# Mutating an antibody Fv against a DUF3861 protein

Target, a bacterial DUF3861 domain-containing protein: MNSYSYRVTVEPLTGSKGEPVEATALSFVIKNHDDILAIAERAKGRAGLDEETSTALAISLKMFSEVMLLNRKNPLFENIQGPFRDFIQAFKAAGKTDRAE

Starting Fv, numbered sequentially along each chain: VH: EVQLQQSGPELVKPGASVKISCKASGYTFTDYNIHWVKQSHGKSLEWVGYTNPKYGWTGYNQKFKSKATLTLDNSSRTAYMELRSLTSEDSAVYYCVRANDRDGDDTLQYWGQGTTLTVSS VL: DIKMTQSPSSMYASLGERVTITCKASQGILNFLSWFQQKPGKSPKTLIYRASNLADGVPSRFSGSGSGQDYSLTISSLEYEDMGIYYCLQDVSFRDTFGAGTKLELK

The predicted pose of the binder on its target:
Amino acid sequence: MNSYSYRVTVEPLTGSKGEPVEATALSFVIKNHDDILAIAERAKGRAGLDEETSTALAISLKMFSEVMLLNRKNPLFENIQGPFRDFIQAFKAAGKTDRAE
Amino acid sequence: EVQLQQSGPELVKPGASVKISCKASGYTFTDYNIHWVKQSHGKSLEWVGYTNPKYGWTGYNQKFKSKATLTLDNSSRTAYMELRSLTSEDSAVYYCVRANDRDGDDTLQYWGQGTTLTVSS
Amino acid sequence: DIKMTQSPSSMYASLGERVTITCKASQGILNFLSWFQQKPGKSPKTLIYRASNLADGVPSRFSGSGSGQDYSLTISSLEYEDMGIYYCLQDVSFRDTFGAGTKLELK
């Protein structure tokens, strides 16, 4: 199975009260069997979500699913596999919205 | 050379329990999962469950949760499956199988010779 | 649990024939599929893993293909030693499940 490699960076922008912060970004390398950037682009606007929210959801789902797949014998994941699959199917079937206001 | 040596055939009465052993050699025991597979009447294969020697995890096919108990003895590099409250439906050949942990892959790769269990009055 | 449906349940074939056995999963399994061969009185032997990878020591006349829910095992030119029962297995999730097997007999 071929896989892509990605660097994921979480860069702090503000503290919990909106104040500016000067903090070290967290970076780490992941692998995924899919082109997750292309998937996120295709997912924009699904399920009535704005572009940033649908992008965050799409990336989060791909990262979580890959961790779960590669660790599928870890009992932590035993009971979430079915419900997670159902959620993914619902998200893929959800239409995009152009509710402009 | 990877080898899984199972205990010998068992002939038991209904209601009894039996404990089948699977002694591993030729590899680092804690690096790989051991799975158990039931084969009925020389054809149907059913996954019973697995054990993880490194972390002590055990997982079961729901059908076998009340029937089987999977345990390990890391010091003797031996896996065990205990079958309880035996009935004629438990008569089968039971295999232990070492998984392949290449790249996190849990593919069933090396099979024991099988242990025949006959439950008869 | 994920159901694996093999076809056919049994078949006859002649030496040198191309033989194809299929396995259908009740949902997508992301190529986490293995094929096993079992001869009478023997333990199963792993032929193919991850849908298309040939296990060590397996003759190149065996190949696996497929994706999603639909997978196939092909023997390009049947030999006498290939008689036996063939099983598929999915291991994409916590609980593994086998197909019911396909018995391959000499015609």
């Amino acid at each position: 199975m071929n896989s892509y490699s990605y660097r994921v960076t979480v860069e702090p922008l503000t503290g919990s009260k909106g104040e500016p912060v000067e903090a070290t970004a967290l970076s780490f390398v992941i692998k995924n069997h899919d082109d997750i950037l292309a998937i996120a682009e295709r997912a924009k606007g699904r399920a009535g979500l704005d572009e940033e929210t649908s992008t965050a959801l799409a990336i989060s789902l791909k990262m979580f699913s890959e961790v779960m797949l590669l660790n599928r014998k870890n009992p932590l994941f035993e009971n979430i596999q079915g419900p997670f699959r159902d959620f993914i199917q619902a998200f893929k079937a959800a239409g995009k919205t152009d509710r402009a206001e | 050379e990877v080898q899984l040596q199972q205990s010998g055939p068992e002939l038991v009465k209904p209601g009894a329990s039996v404990k089948i052993s699977c002694k591993a050699s030729g590899y680092t025991f804690t690096d790989y999962n051991i799975h158990w597979v039931k084969q009925s009447h020389g054809k149907s294969l059913e996954w019973v469950g697995y054990t993880n020697p490194k972390y002590g995890w055990t997982g079961y096919n729901q059908k076998f949760k009340s029937k089987a108990t999977l345990t390990l003895d890391n010091s003797s590099r031996t896996a065990y499956m205990e079958l309880r409250s035996l009935t004629s439906e438990d008569s089968a050949v039971y295999y232990c199988v070492r998984a392949n942990d290449r790249d996190g892959d849990d593919t069933l790769q090396y099979w024991g010779q099988g242990t025949t269990l006959t439950v008869s009055s | 649990d994920i159901k694996m449906t093999q076809s056919p349940s049994s078949m006859y074939a002649s030496l040198g024939e191309r033989v194809t056995i299929t396995c259908k999963a009740s949902q997508g399994i992301l190529n986490f599929l293995s094929w096993f061969q079992q001869k009478p009185g023997k333990s199963p032997k792993t032929l193919i893993y991850r849908a298309s990878n040939l296990a060590d020591g397996v003759p190149s006349r065996f190949s696996g293909s497929g994706s999603g829910q639909d997978y196939s095992l092909t023997i390009s030119s049947l030999e006498y030693e290939d008689m036996g029962i063939y099983y598929c297995l999915q291991d994409v999730s916590f609980r593994d499940t086998f197909g019911a097997g396909t018995k391959l007999e000499l015609k």

All structures and outcomes here are computed predictions, plausible but not confirmed by measurement.

## Step 1. What do light Q27D and light V92K do together?

Prediction: The modelled interaction gets weaker, so the starting design remains the current lead. Light Gln27 in CDR-L1 hydrogen-bonds to target Arg85 and rests against it, while light Val92 in CDR-L3 only grazes target Leu69 and Arg72. The mutant cannot be placed reliably. Aspartate may be too short to reach Arg85, or lysine may be repelled by Arg72.

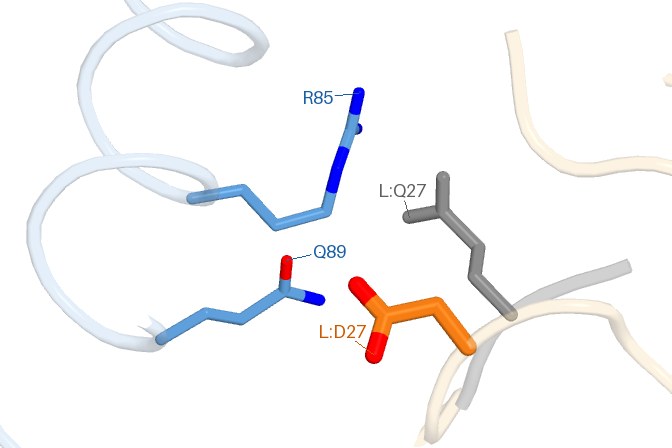
Light Q27D near target Arg85 and Gln89, with the old side chain gray, the new one orange and target residues blue. These views use one predicted model apiece and draw its polar contacts as dashes; the text goes by what most predictions agree on, which may be fewer bonds.

## Step 2. How does light F32W fare?

Prediction: The effect is negative, and the mutation is dropped. Light Phe32 in CDR-L1 lies against target Leu69 and Arg72, whose hydrocarbon portions suit an aromatic ring. Tryptophan yields no dependable pose, perhaps because its larger ring does not fit the same space.

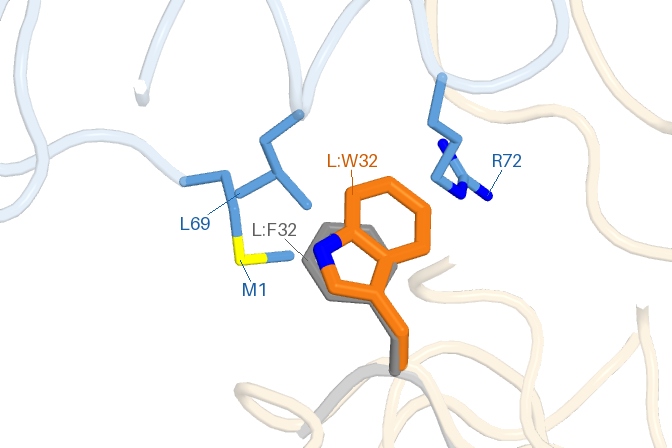
Light F32W with target Met1, Leu69 and Arg72.

## Step 3. What follows from heavy W57H with light F94Y?

Prediction: The modelled interface deteriorates sharply, and neither mutation is kept. Heavy Trp57 in CDR-H2 covers target Asn74 and Pro75. Light Phe94 in CDR-L3 sits against target Lys73, Pro75 and Glu78, with backbone hydrogen bonds to Lys73 and Gln81. Histidine offers less nonpolar surface, and tyrosine adds a hydroxyl that needs room and a partner. Either could disturb the packing around Pro75, but the new contacts are uncertain.

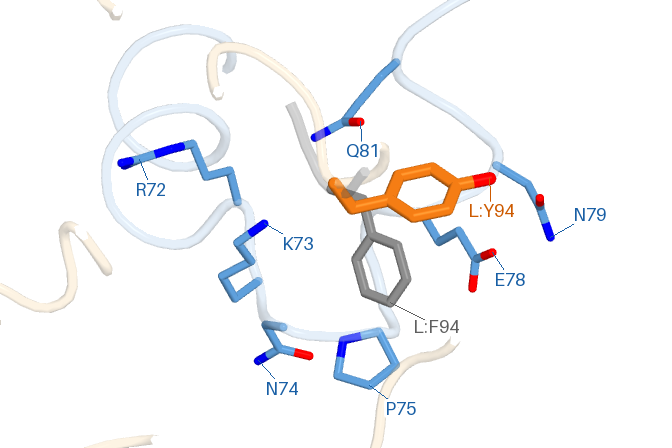
Light F94Y laid onto the earlier design's pose, with target Lys73, Asn74, Pro75, Glu78 and Gln81.

## Step 4. What is the effect of light V92W?

Prediction: This mutation is predicted to weaken binding, so valine stays. Light Val92 makes only marginal contact with target Leu69 and Arg72. A larger side chain could in principle reach further, but the tryptophan variant has no convincing placement. Sparse contact need not mean there is a cavity to fill.

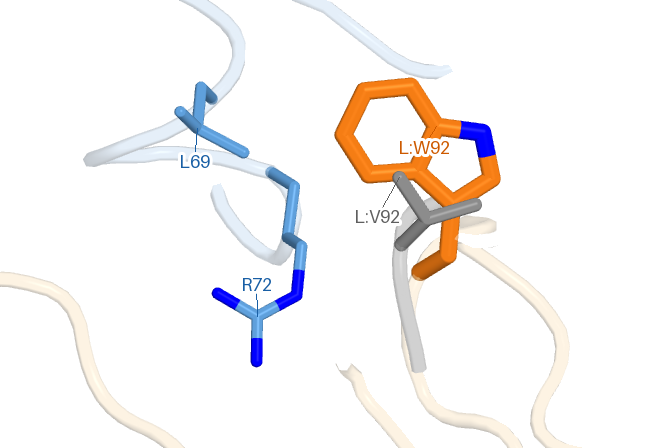
Light V92W beside target Leu69 and Arg72.

## Step 5. What happens with light D91N and light S93R?

Prediction: The modelled interaction gets much weaker, and the current lead stands. In CDR-L3, light Asp91 forms a salt bridge and a backbone hydrogen bond with target Arg72, while light Ser93 brushes target Arg72, Lys73 and Gln81. The pair removes a negative charge and adds a positive one beside a basic patch. Repulsion is plausible, though no trustworthy pose emerges and the two effects cannot be separated.

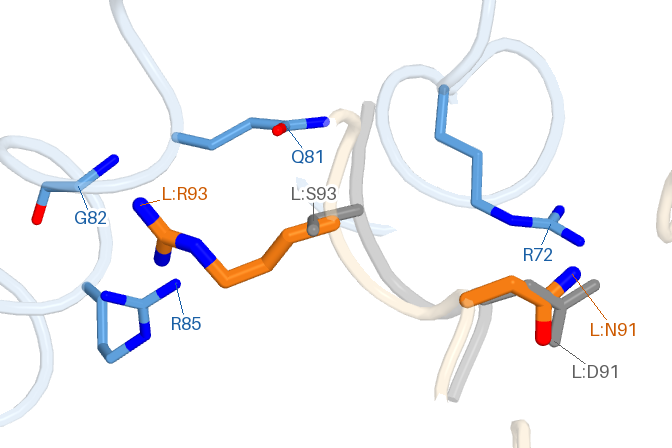
Light S93R and D91N laid onto the earlier design's pose, with target Arg72, Gln81, Gly82 and Arg85.

## Step 6. How does the interface respond to light F94M?

Prediction: The effect is strongly negative, and phenylalanine is retained. Methionine is also nonpolar, but it replaces the flat ring lying against target Lys73, Pro75 and Glu78 with a flexible chain, and the complex loses its well-defined arrangement. As a single mutation, it suggests that light position 94 depends on shape as well as hydrophobicity.

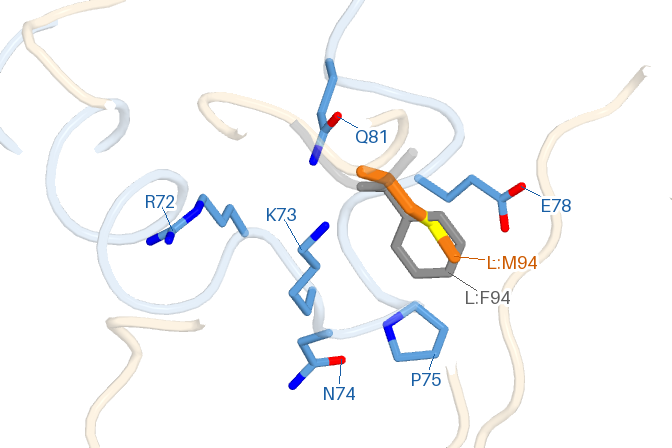
Light F94M among target Lys73, Asn74, Pro75, Glu78 and Gln81.

## Step 7. What does heavy Y50R do?

Prediction: The modelled interaction is about the same, and the mutation is not adopted. Like heavy Tyr50 in CDR-H2, arginine leans on target Lys73 and hydrogen-bonds to its backbone, but it brings like charges together. Elsewhere, heavy Trp57 gains contact with Lys73, light Asp91 and Val92 gain backbone hydrogen bonds to target Lys73 and Arg72 respectively, and light Phe94 loses its bond to Lys73. These gains and costs may cancel.

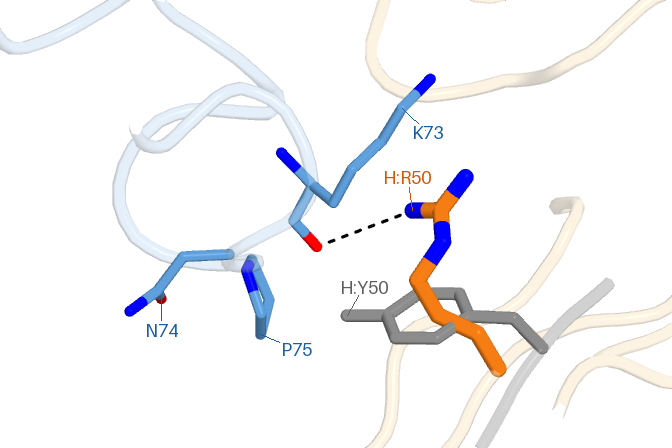
Heavy Y50R with target Lys73, Asn74 and Pro75.

## Step 8. How does light S93D fare?

Prediction: The modelled interface improves, and this design becomes the current lead. Where light Ser93 scarcely reaches the target, aspartate forms a salt bridge with target Arg85, rests against Gln81 and makes a backbone hydrogen bond to Lys73. The likely benefit is a negative charge within reach of a positive one, at a position that previously contributed little.

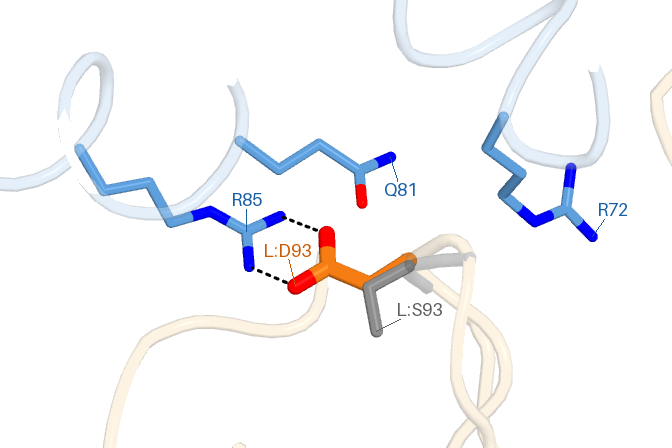
Light S93D with target Arg72, Gln81 and Arg85.

## Step 9. What is the effect of light R50F?

Prediction: The effect is neutral, so the current lead keeps its arginine. Light position 50 lies in CDR-L2, and neither side chain holds a consistent contact with the target. That probably explains why such a large change in chemistry matters so little.

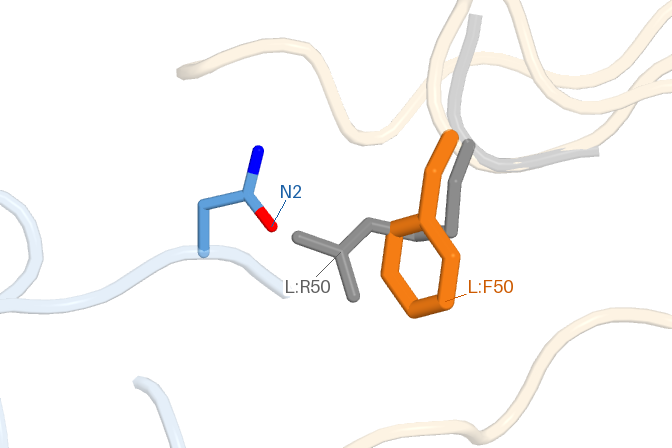
Light R50F with target Asn2.

## Step 10. What happens with heavy D106E?

Prediction: Modelled binding is essentially unchanged, and the mutation is set aside. Heavy Asp106 in CDR-H3 lies against target Lys73. The longer glutamate also reaches target Arg72, and light Arg50 picks up contact with target Met1. Neither acid forms a salt bridge here, so the extra reach may add little of value.

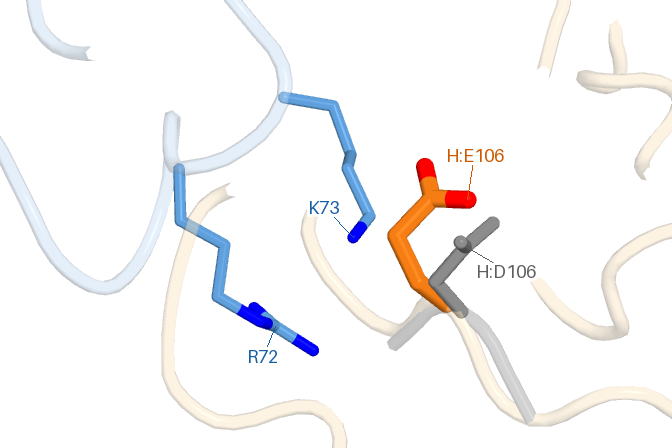
Heavy D106E beside target Arg72 and Lys73.

## Step 11. What do light F94D and light D96T do together?

Prediction: The pair is predicted to weaken binding greatly and is discarded. In the current lead, light Phe94 contacts target Lys73, Asn74, Pro75 and Glu78, while light Asp96, also in CDR-L3, forms a salt bridge with Lys73. The mutant's position is unresolved. Losing the ring, placing an acid near Glu78 and removing the charged partner of Lys73 could all contribute.

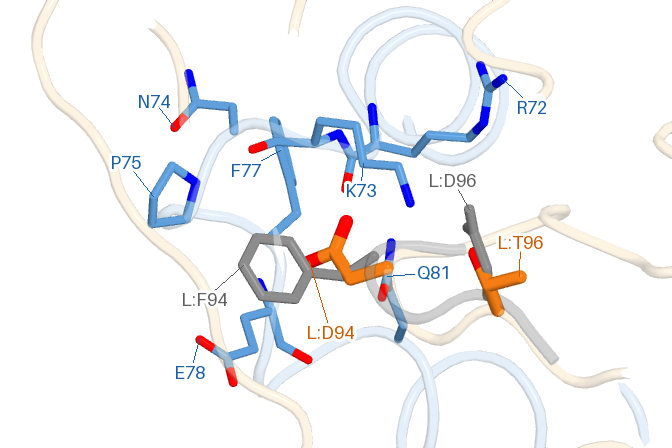
Light F94D and D96T laid onto the earlier design's pose, with target Lys73, Asn74, Pro75 and Glu78.

## Step 12. What follows from heavy G104W with light F32L?

Prediction: The modelled interface deteriorates severely, leaving the current lead in place. Heavy Gly104 in CDR-H3 makes a backbone hydrogen bond to target Arg72, and light Phe32 covers target Leu69 and Arg72. Tryptophan may crowd or reshape the loop, while leucine gives up the aromatic face. No reliable pose is found, and either mutation could be responsible.

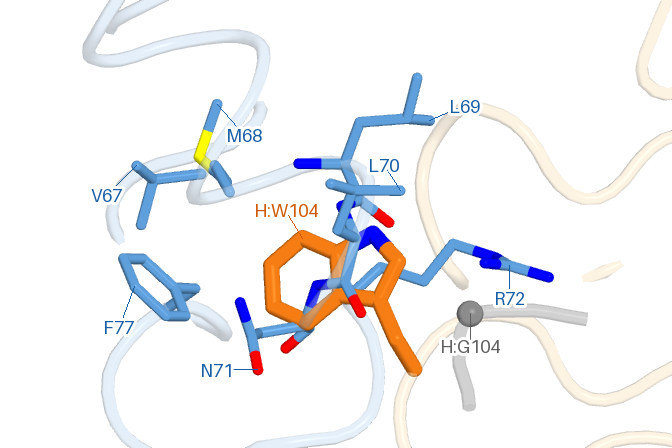
Heavy G104W laid onto the earlier design's pose, with target Leu69, Leu70, Asn71 and Arg72.

## Step 13. How do heavy Y50H and light F94Y fare?

Prediction: The modelled interaction becomes far weaker, and both mutations are dropped. Histidine may be too short to copy the hydrogen bond from heavy Tyr50 to the target Lys73 backbone, and the added hydroxyl at light position 94 may disrupt packing near target Pro75. The new geometry is uncertain. F94Y also features in the large loss of step 3, which casts suspicion on it without isolating it.

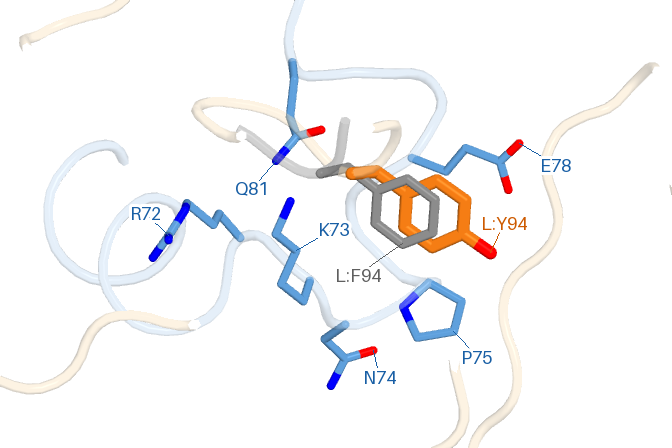
Light F94Y among target Lys73, Asn74, Pro75, Glu78 and Gln81.

## Step 14. What does light R95K do?

Prediction: The effect is negative, so arginine stays. Light Arg95 in CDR-L3 lies along target Glu78 and forms a salt bridge with it. Lysine loses both interactions and merely skims target Lys73, while neighbouring light Phe94 loses contact with target Asn74 and Pro75. Since the charge is conserved, arginine's reach and broad guanidinium group appear to matter.

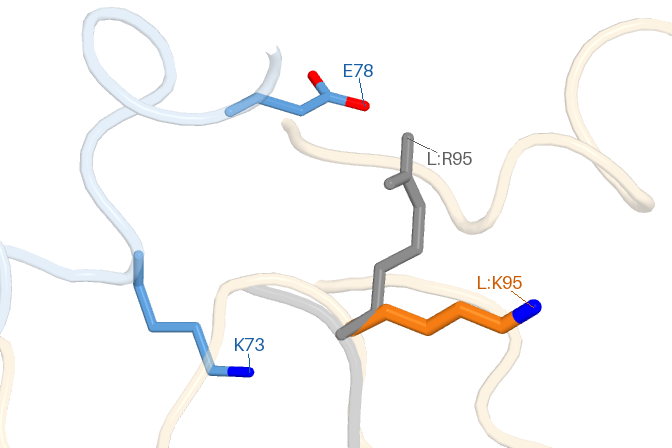
Light R95K with target Lys73 and Glu78.

## Step 15. How does the interface respond to light D91A?

Prediction: The modelled interaction holds roughly steady, and the current lead is unchanged. Alanine loses the salt bridge from light Asp91 to target Arg72 but keeps the backbone hydrogen bond, and heavy Asp105 gains a backbone hydrogen bond to the same arginine. The salt bridge seems dispensable or compensated, so its removal alone is unlikely to explain step 5.

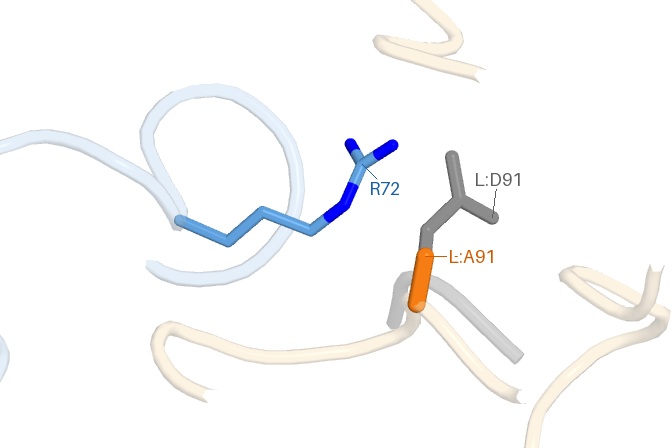
Light D91A beside target Arg72.

## Step 16. What happens with heavy N33Y and heavy D106Y?

Prediction: Together they are predicted to strengthen binding, and both join the current lead. In CDR-H1, heavy Asn33 hardly reaches target Lys73, whereas tyrosine settles against it. Heavy Tyr106 keeps the aspartate's contact with Lys73, extends to target Arg72 and hydrogen-bonds to the backbone of target Leu70. Light Arg50 also gains contact with target Met1, while light Asp93 and Phe94 lose packing against target Gln81 and Asn74 respectively.

Aromatic rings suit the long hydrocarbon stems of lysine and arginine, which may explain the gain, although neither tyrosine is tested alone.

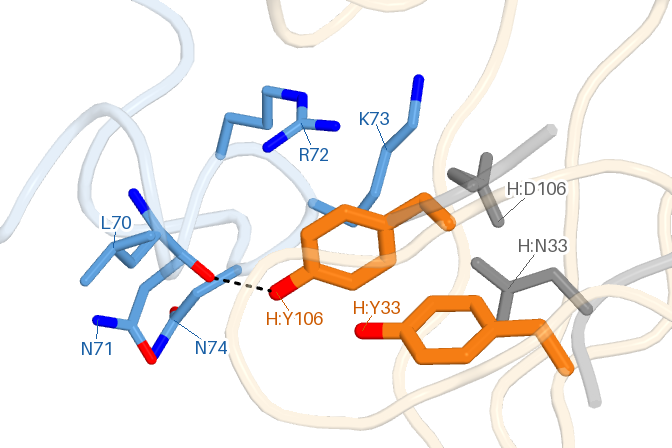
Heavy D106Y and N33Y with target Leu70, Asn71, Arg72, Lys73 and Asn74.

## Step 17. What is the effect of heavy Y50F?

Prediction: The modelled interaction gets stronger, and the mutation is carried forward. Removing the hydroxyl costs the hydrogen bond to the target Lys73 backbone, but the ring still rests against that residue. Light Phe94 regains contact with target Asn74, and light Arg50 draws away from target Met1. The hydrogen bond may not have repaid the cost of taking the hydroxyl out of water, though the contacts alone do not settle this.

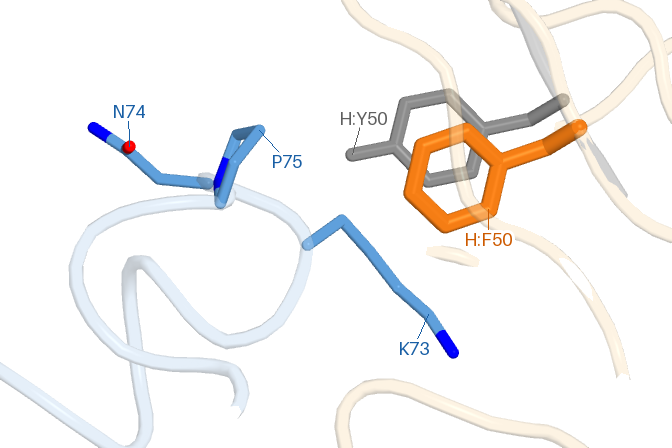
Heavy Y50F with target Lys73, Asn74 and Pro75.

## Step 18. What do heavy F50K and light R50H do together?

Prediction: The effect is strongly negative, and neither is kept. Heavy Lys50 replaces ring packing with a positive charge close to target Lys73. Heavy Tyr33 loses its contact with Lys73, and the hydrogen bonds from heavy Tyr106 to target Leu70 and from light Phe94 to Lys73 disappear. New backbone hydrogen bonds from light Asp91 to Lys73, and from light Val92 and Phe94 to target Arg72, apparently do not compensate.

Light position 50 goes from a faint touch on target Met1 to no stable contact, making the heavy mutation the likelier cause. Charge alone is an incomplete explanation, since arginine is tolerated at heavy position 50 in step 7, where it preserves the packing and hydrogen bond.

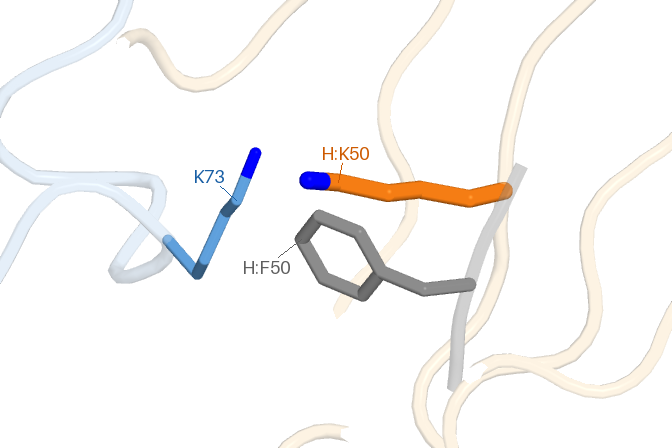
Heavy F50K beside target Lys73.

## What does this target want from a binder?

The best design carries light S93D with heavy N33Y, Y50F and D106Y. Its predicted binding is far stronger than that of the starting Fv, and its interface is modelled with moderate confidence.

Final Fv: VH: EVQLQQSGPELVKPGASVKISCKASGYTFTDYYIHWVKQSHGKSLEWVGFTNPKYGWTGYNQKFKSKATLTLDNSSRTAYMELRSLTSEDSAVYYCVRANDRDGDYTLQYWGQGTTLTVSS VL: DIKMTQSPSSMYASLGERVTITCKASQGILNFLSWFQQKPGKSPKTLIYRASNLADGVPSRFSGSGSGQDYSLTISSLEYEDMGIYYCLQDVDFRDTFGAGTKLELK

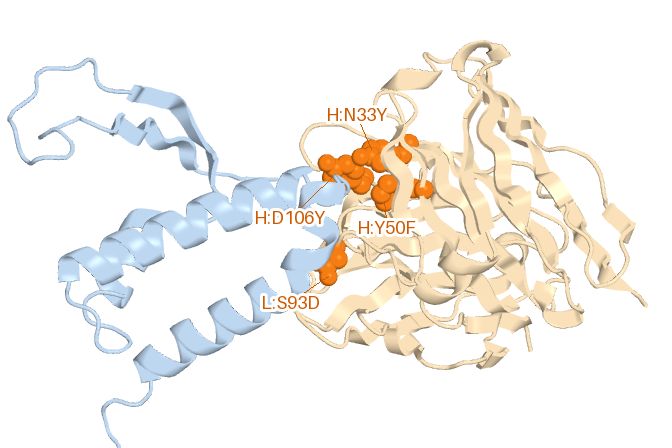
The whole final complex, with the target pale blue, the binder pale orange and side chains that differ from the start as orange spheres.

The predictions favor aromatic rings around target Arg72 and Lys73. Heavy Tyr33, Phe50 and Tyr106 surround Lys73, with Tyr106 also reaching target Leu70 and Arg72. Light Leu30 and Phe32 cover target Leu69, while heavy Trp57 and light Phe94 cover target Asn74 and Pro75. Phenylalanine is preferred at light positions 32 and 94, where every design with a replacement fares worse.

They also favor matched charges: light Asp93 for target Arg85, light Arg95 for target Glu78 and probably light Asp96 for target Lys73, although that residue is never mutated alone. Light Gln27 and heavy Gly104 supply hydrogen bonds to target Arg85 and Arg72 respectively. Light position 91 accepts alanine, and light position 50 accepts phenylalanine.

The predictions argue against tryptophan at light positions 32 and 92, and against lysine at light position 95. With less certainty, because the evidence comes from paired mutations, they also discourage bulk at heavy position 104, lysine at heavy position 50 and added positive charge at light positions 92 and 93.